An exposed β-strand edge beside a patch of aromatic side chains poses a double chemical problem: a binder has to satisfy backbone hydrogen bonds while covering a nonpolar surface bordered by charges of both signs. Such a site was the subject here, on an archaeal glycosylation protein B peripheral domain-containing protein from Methanoregulaceae. All structures and binding outcomes were computed predictions, and none was measured.

Target sequence, possibly a single domain: MDNLSDVKIFERVKGAQIRGEGTIELVLVTNQGRTFSYRQESRDGMFVVPYSTVQNPYPVRAEGPYRIAGTSLSYEVSEEDVREGRQVTAG

Starting 70-residue minibinder: MIIKIEIRNGTLRASVYDDNGNEVLSIATDNVKDKEDVKEFLDALRIMLRILYWLLQKLDDDDDDIEIEV

Predicted complex (target, then binder):
Amino acid sequence: MDNLSDVKIFERVKGAQIRGEGTIELVLVTNQGRTFSYRQESRDGMFVVPYSTVQNPYPVRAEGPYRIAGTSLSYEVSEEDVREGRQVTAG
Amino acid sequence: MIIKIEIRNGTLRASVYDDNGNEVLSIATDNVKDKEDVKEFLDALRIMLRILYWLLQKLDDDDDDIEIEV
Repeated sequence: MDNLSDVKIFERVKGAQIRGEGTIELVLVTNQGRTFSYRQESRDGMFVVPYSTVQNPYPVRAEGPYRIAGTSLSYEVSEEDVREGRQVTAG
Repeated sequence: MIIKIEIRNGTLRASVYDDNGNEVLSIATDNVKDKEDVKEFLDALRIMLRILYWLLQKLDDDDDDIEIEV
């Protein structure tokens, strides 16, 4: 209770890189049907995203691909892409 | 960097802002009624925060990336 070993340590990952401008969005869903809206603003033509959309091992998973707002661009991201910091292309 | 967590009208939102006050990313959910809803939000937040260290280095770009307030 009163030592740091009871505190959940955050795993550090690099995040998957998606080249683009604007706002990237993702809808997440839990096993109980709760949805979350995730969004991120680009920096220097890049997004660095924390959620996988395929091969997701967590109880919070993507409902679909990432989408850049106002565009038809969408991106599927694997958990390995997130962990290794891979650059992901559309499709 | 500032992390803000807001609770109002059944909405939970966690947002990250850069040193200039610009919102960089957020995650939000509605219809929060009880402790189980909060636990689900915390699960999503925990996964999101895994990139925070590397994201902060990117937000500071190629400048002096270290600002420490004690």

The binder's third strand paired with target Ser37, Arg39 and Glu41, and its helix lay across target Phe36, Tyr38, Tyr51 and Tyr58. Each design was made from, and compared with, the best one so far, called the parent.

The first design combined E23Q, L49F and R50L. Binder loop residue Glu23 had grazed target Arg39 and Glu41, and helical Leu49 had rested on target Phe10. Binder Arg50 had hydrogen-bonded to target Val13, Pro50 and Tyr58 and formed a salt bridge with Glu79. The calculation strongly disfavored the combination. Leu50 lay against target Ile9 and Phe10 instead, and Phe49 had no stable partner. Losing arginine's polar network was the likeliest cause.

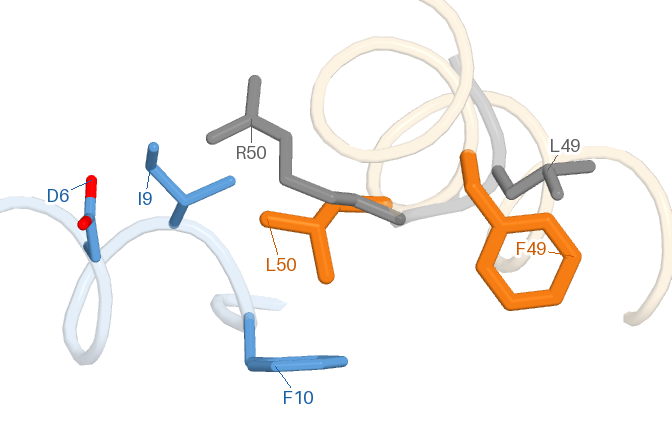
R50L and L49F near target Asp6, Ile9 and Phe10, with the parent overlaid on the new pose, old side chains gray, new ones orange and target residues blue. These views use one predicted model apiece and draw its polar contacts as dashes; a bond that most other predictions lack is treated as absent in the text.

L25E and R50Q replaced a strand leucine that touched target Tyr38 and Gln40, along with the same arginine. Together they were predicted to destabilize the complex. Glu25 hydrogen-bonded to target Tyr38, but Gln50 met only target Phe10. Although polar, glutamine probably lacked the reach and charge to stand in for arginine.

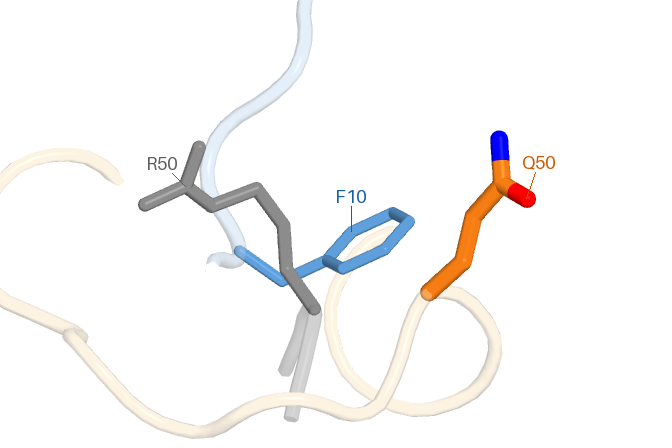
R50Q beside target Phe10, with the parent overlaid on the new pose.

In the helix, E40W came with R46I. Binder Glu40 had hydrogen-bonded to target Thr30 and paired with Arg34, while binder Arg46 had leaned on target Phe10. A large destabilization was predicted. Ile46 kept its contact, and Trp40 settled against target Thr30, Phe36 and Pro59, packing that apparently could not replace the hydrogen bond and salt bridge.

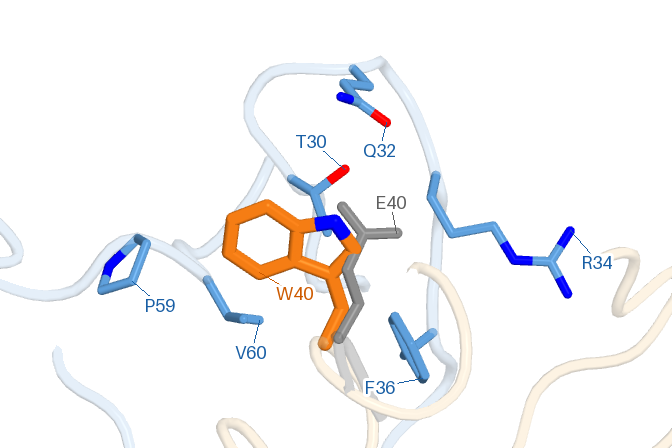
E40W among target Thr30, Gln32, Arg34, Phe36 and Pro59.

Next came L25F, at the strand contact with target Tyr38 and Gln40, and I47V, where the helix met target Tyr51, Tyr58 and Val60. This design was disfavored by the calculation. Phe25 retained both partners, whereas Val47 no longer reached target Val60. The shorter side chain may have left a gap, though the bulkier Phe25 could also have contributed.

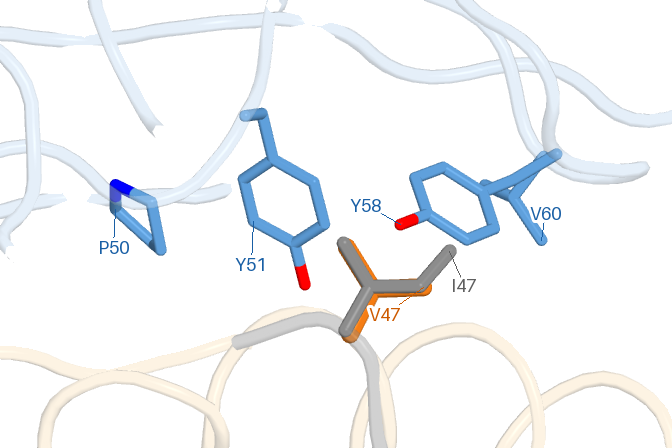
I47V facing target Pro50, Tyr51, Tyr58 and Val60.

F41S and L55F removed one ring from the helix and added another. Binder Phe41 had lain against target Phe36, and binder Leu55 had only brushed target Val48. Predicted stability was about unchanged, and the parent was kept. In a shifted pose, Ser41 hydrogen-bonded to target Arg34, and Phe55 covered target Lys14, Gly15, Val48 and Pro50. Gains at one end of the helix may have offset losses at the other.

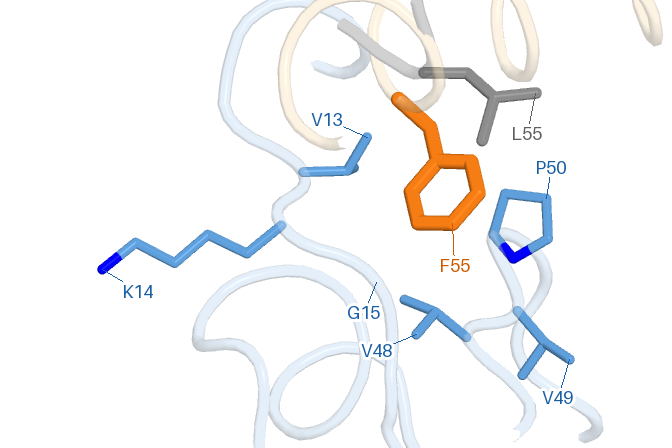
L55F near target Lys14, Gly15, Val48 and Pro50, with the parent overlaid on the new pose.

D37K, E40T and I47A altered both binder carboxylates paired with target Arg34, plus the isoleucine on target Tyr51, Tyr58 and Val60. The trio was heavily disfavored by the calculation. No reliable binding geometry emerged, so new contacts could not be assigned. Plausibly, lysine repelled target Arg34 while alanine left the nonpolar patch poorly covered.

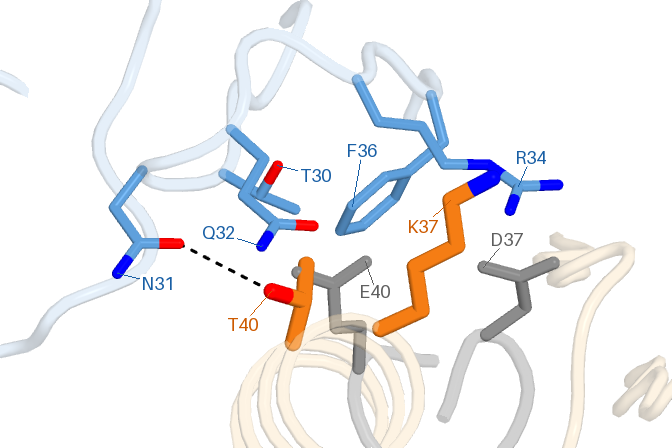
E40T and D37K with target Thr30, Gln32, Arg34 and Phe36.

Another design carried E23D, A28M and R50E. Binder Glu23 had been marginal, Ala28 had paired through its backbone with target Ser37, and Arg50 had held the network around target Glu79. These substitutions were predicted to destabilize the complex greatly. Asp23 stayed marginal and Met28 kept the backbone bond, but Glu50 found no lasting contact, perhaps because target Glu11 and Glu79 repelled it.

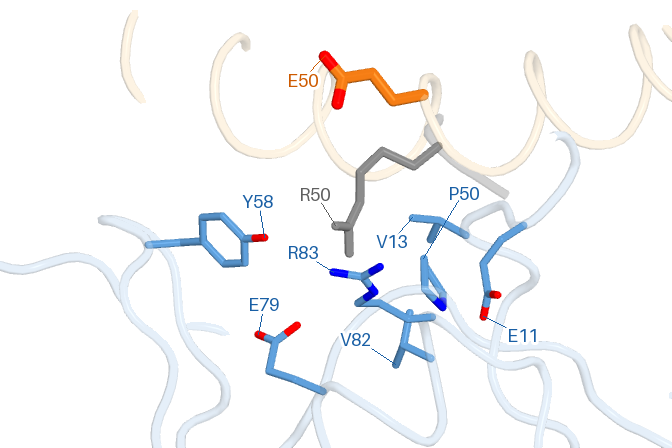
R50E with target Glu11, Val13, Tyr58, Glu79 and Arg83.

K58E changed a helical lysine that skimmed target Gln17 and Val48, and D64S a fourth-strand aspartate with no regular target contact. The calculation favored this design, which became the parent. Glu58 formed a salt bridge with target Arg43, despite target Asp44 nearby, and binder Trp54 traded target Lys14 for Val48. Ser64 remained unengaged. The new charge pair was the most evident explanation, although neither substitution was tested alone.

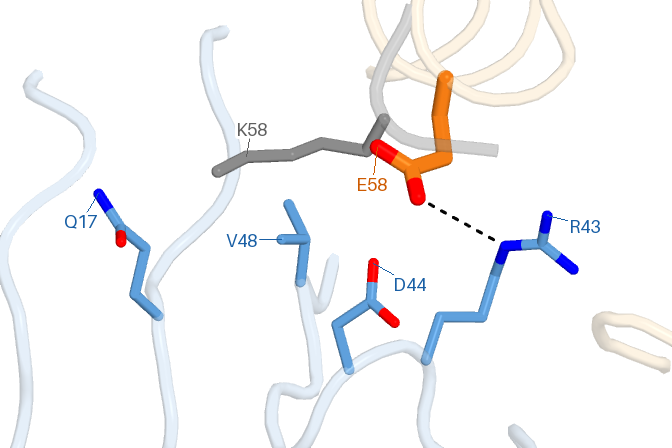
K58E among target Gln17, Arg43, Asp44 and Val48.

I27L, M48F and W54I were then made together. Binder Ile27 had touched target Phe36, Tyr38 and Tyr51; Met48, target Tyr38, Pro50 and Tyr51; and Trp54, target Val48. The predicted result was a much less stable complex. Leu27 retained only target Phe36, Phe48 only target Tyr38, and Ile54 moved to target Lys14. All three remained hydrophobic, which suggested that shape mattered too.

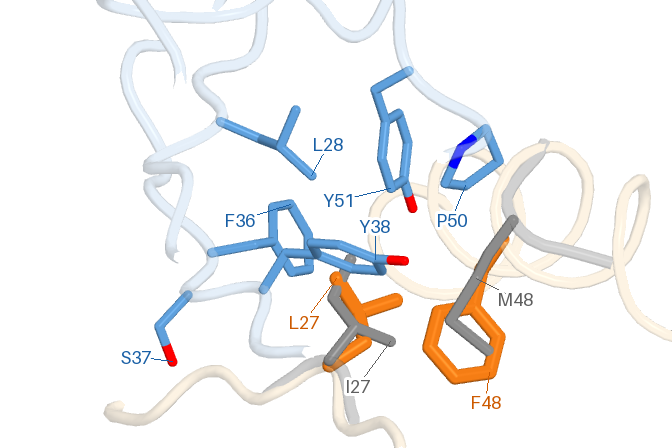
I27L and M48F against target Phe36, Tyr38, Pro50 and Tyr51.

I7F, A28V and R46K involved, respectively, a first-strand residue outside the interface, the backbone partner of target Ser37, and a helix contact with target Phe10. They were predicted to stabilize the complex and were carried forward with K58E and D64S. Phe7 made no steady contact, and Val28 and Lys46 kept their predecessors' partners, so the contacts did not explain the gain.

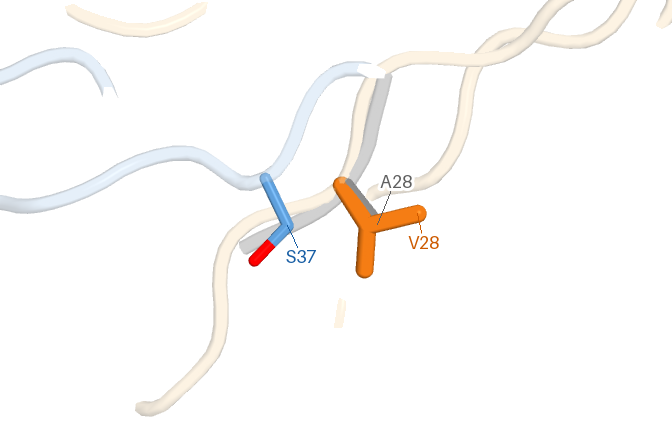
A28V opposite target Ser37.

Two charge reversals followed, D30K and K35E. Binder Asp30, in a loop, had hydrogen-bonded through its backbone to target Arg34, and helical Lys35 had no consistent partner. The calculation neither favored nor disfavored the pair, and the parent stayed. Lys30 preserved the bond, presumably because it needed no particular side chain, and Glu35 remained free.

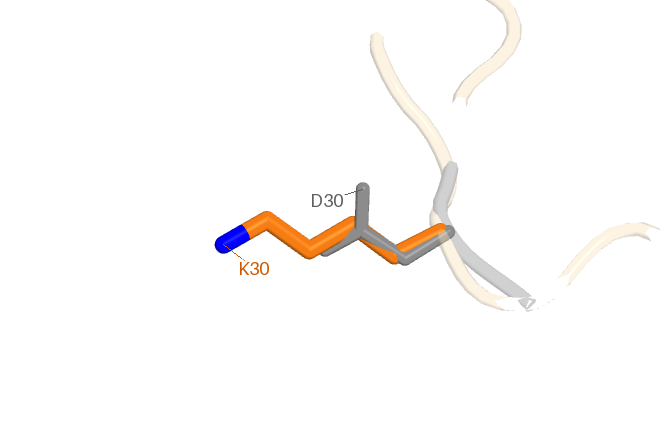
D30K on the binder, with no target residue near enough to draw.

D30S changed that loop position again, alongside K46F and L49R at the two helix residues resting on target Phe10. This set was strongly disfavored by the calculation. Ser30 kept the backbone bond, but Phe46 had no stable contact and Arg49 merely grazed target Ile9. Losing both contacts with target Phe10 probably accounted for much of the cost.

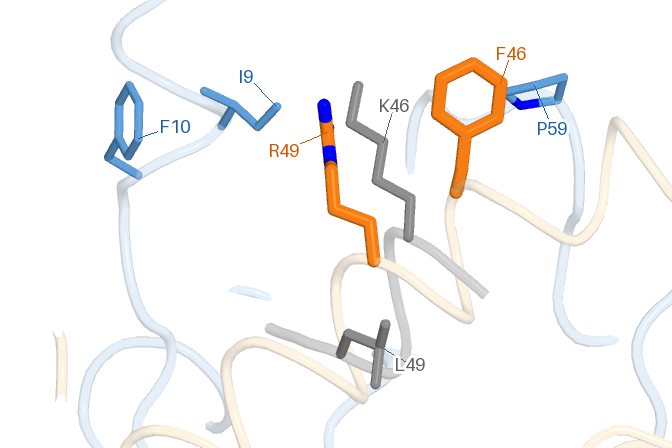
L49R and K46F near target Ile9, Phe10 and Pro59.

With L25M, I51G and W54I, the affected contacts were target Tyr38 and Gln40 for Leu25, target Pro50 for Ile51, and target Val48 for Trp54. The complex was predicted to be destabilized. Met25 held only target Gln40, Gly51 scarcely reached target Val13, and Ile54 lay on target Val13 and Lys14. Glycine may have cost both packing and helix stability, but its share could not be separated.

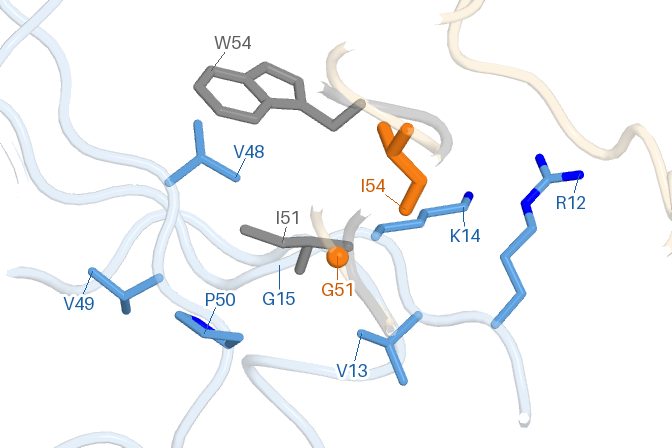
W54I and I51G with target Val13, Lys14, Val48 and Pro50.

Y17F altered a second-strand residue without steady target contact, while F41W enlarged the ring lying on target Phe36. The calculation disfavored them. Phe17 stayed out of the interface and Trp41 still met target Phe36, leaving no explanation in the contacts.

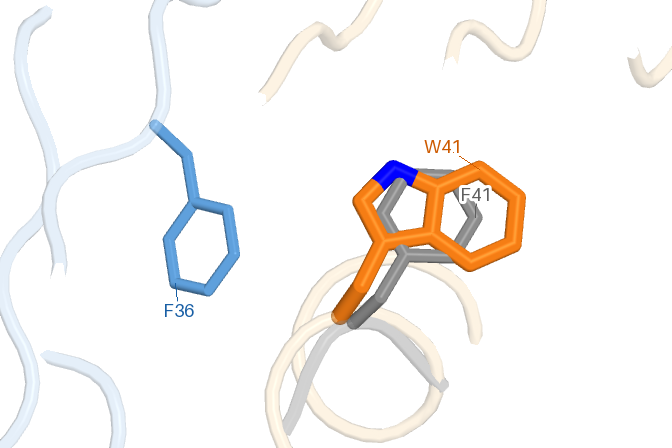
F41W beside target Phe36.

D37E and E40N returned to the binder's two salt bridges with target Arg34. Destabilization was predicted for this pair. Glu37 maintained its bridge, whereas Asn40 hydrogen-bonded to target Gln32 and touched Thr30 and Phe36. As with tryptophan and threonine, the missing negative charge at binder position 40 was a likely cause.

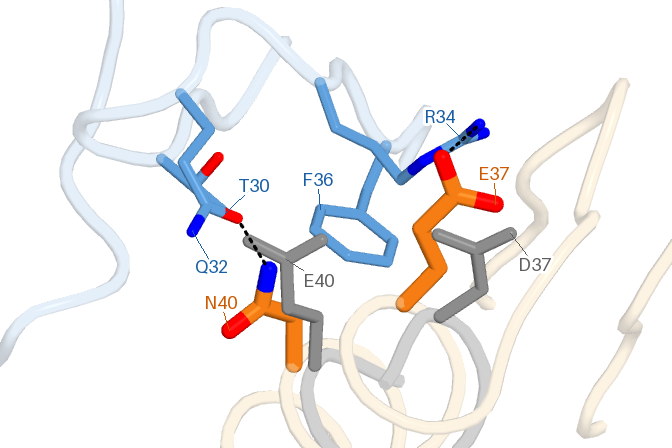
E40N and D37E around target Thr30, Gln32, Arg34 and Phe36.

I51A, Y53F and D62G replaced the helix contacts with target Pro50 and Arg12 and an unengaged loop aspartate. The design was disfavored by the calculation. Ala51 still touched target Pro50, and Gly62 gained a backbone hydrogen bond to target Arg12, which Phe53 now hardly reached. Thinner packing along the helix may have outweighed the added bond.

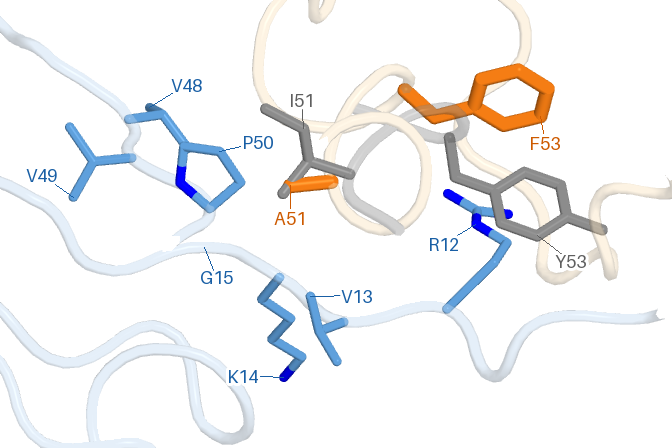
I51A and Y53F near target Arg12, Val13, Val49 and Pro50.

I27L was paired with D30K, at the strand contact with target Phe36 and Tyr51 and the backbone link to target Arg34. Predicted stability hardly moved, so neither was adopted. Leu27 lay on target Phe36 and Tyr38, and Lys30 kept the link. This tolerance suggested that M48F, W54I or the combination had caused the earlier penalty, more than I27L itself.

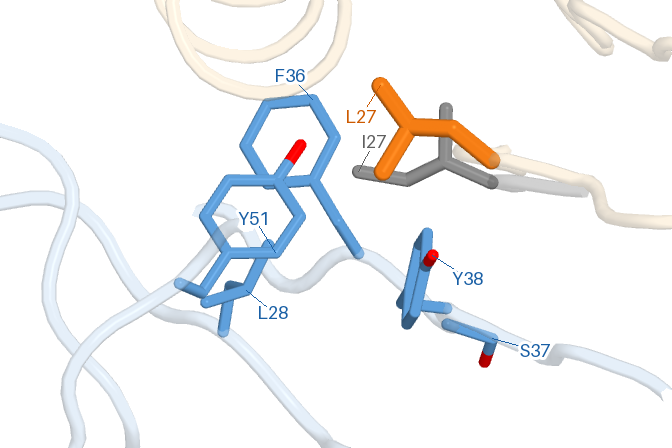
I27L among target Leu28, Phe36, Tyr38 and Tyr51.

E23L, V24R and L49F changed a loop residue skimming target Glu41, the strand residue backbone-paired with that glutamate, and the leucine on target Phe10. The calculation placed this design about level with the parent, which was retained. Leu23 stayed peripheral, Arg24 kept its backbone bond despite the like charge of target Arg43, and Phe49 rested on target Phe10. Phenylalanine thus seemed acceptable here, pointing again to R50L in the first design.

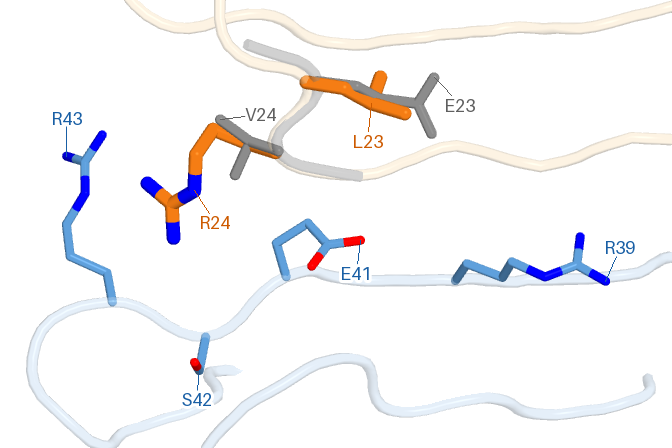
V24R and E23L beside target Arg39, Glu41, Ser42 and Arg43.

The best design overall carried I7F, A28V, R46K, K58E and D64S. It was favored over the starting binder by the calculation, and its interface was modelled with confidence.

Final sequence: MIIKIEFRNGTLRASVYDDNGNEVLSIVTDNVKDKEDVKEFLDALKIMLRILYWLLQELDDDDSDIEIEV

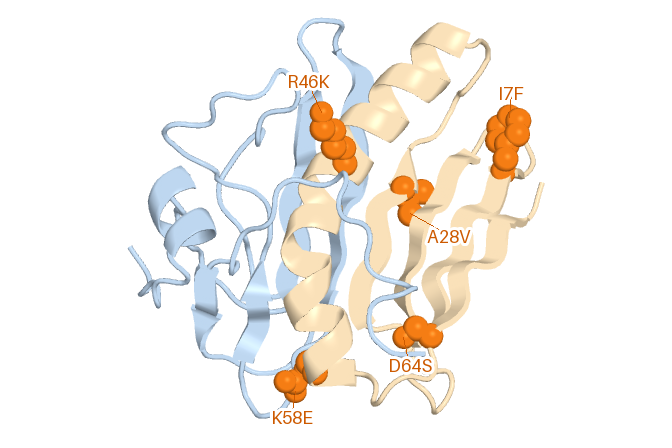
The final complex, with the target pale blue, the binder pale orange and side chains that differ from the start as orange spheres.

Because substitutions always came in groups, the preferences of single positions remained inferences. The predictions favored a binder strand paired with the target's edge through positions 24, 26 and 28, and the backbone bonds at 24, 28 and loop position 30 survived side-chain changes. Along the helix they favored matched charges: acidic residues at 37 and 40 for target Arg34, arginine at 50 for target Glu11 and Glu79 and the neighboring hydrogen bonds, and probably glutamate at 58 for target Arg43.

Between those charges, the predictions favored closely fitted nonpolar side chains: binder Leu25, isoleucine or leucine at 27, Ile47, Met48 and Ile51 over the target's aromatic patch and Pro50, with Trp54 alongside. Target Phe10 was suited by lysine or arginine at binder position 46 and leucine or phenylalanine at 49. The changes to avoid, on these predictions, were replacing binder Arg50 or Glu40, shrinking Ile47 or Ile51, and uncovering target Phe10. Larger aromatic residues at binder positions 25, 40, 41 and 48 appeared only in disfavored designs.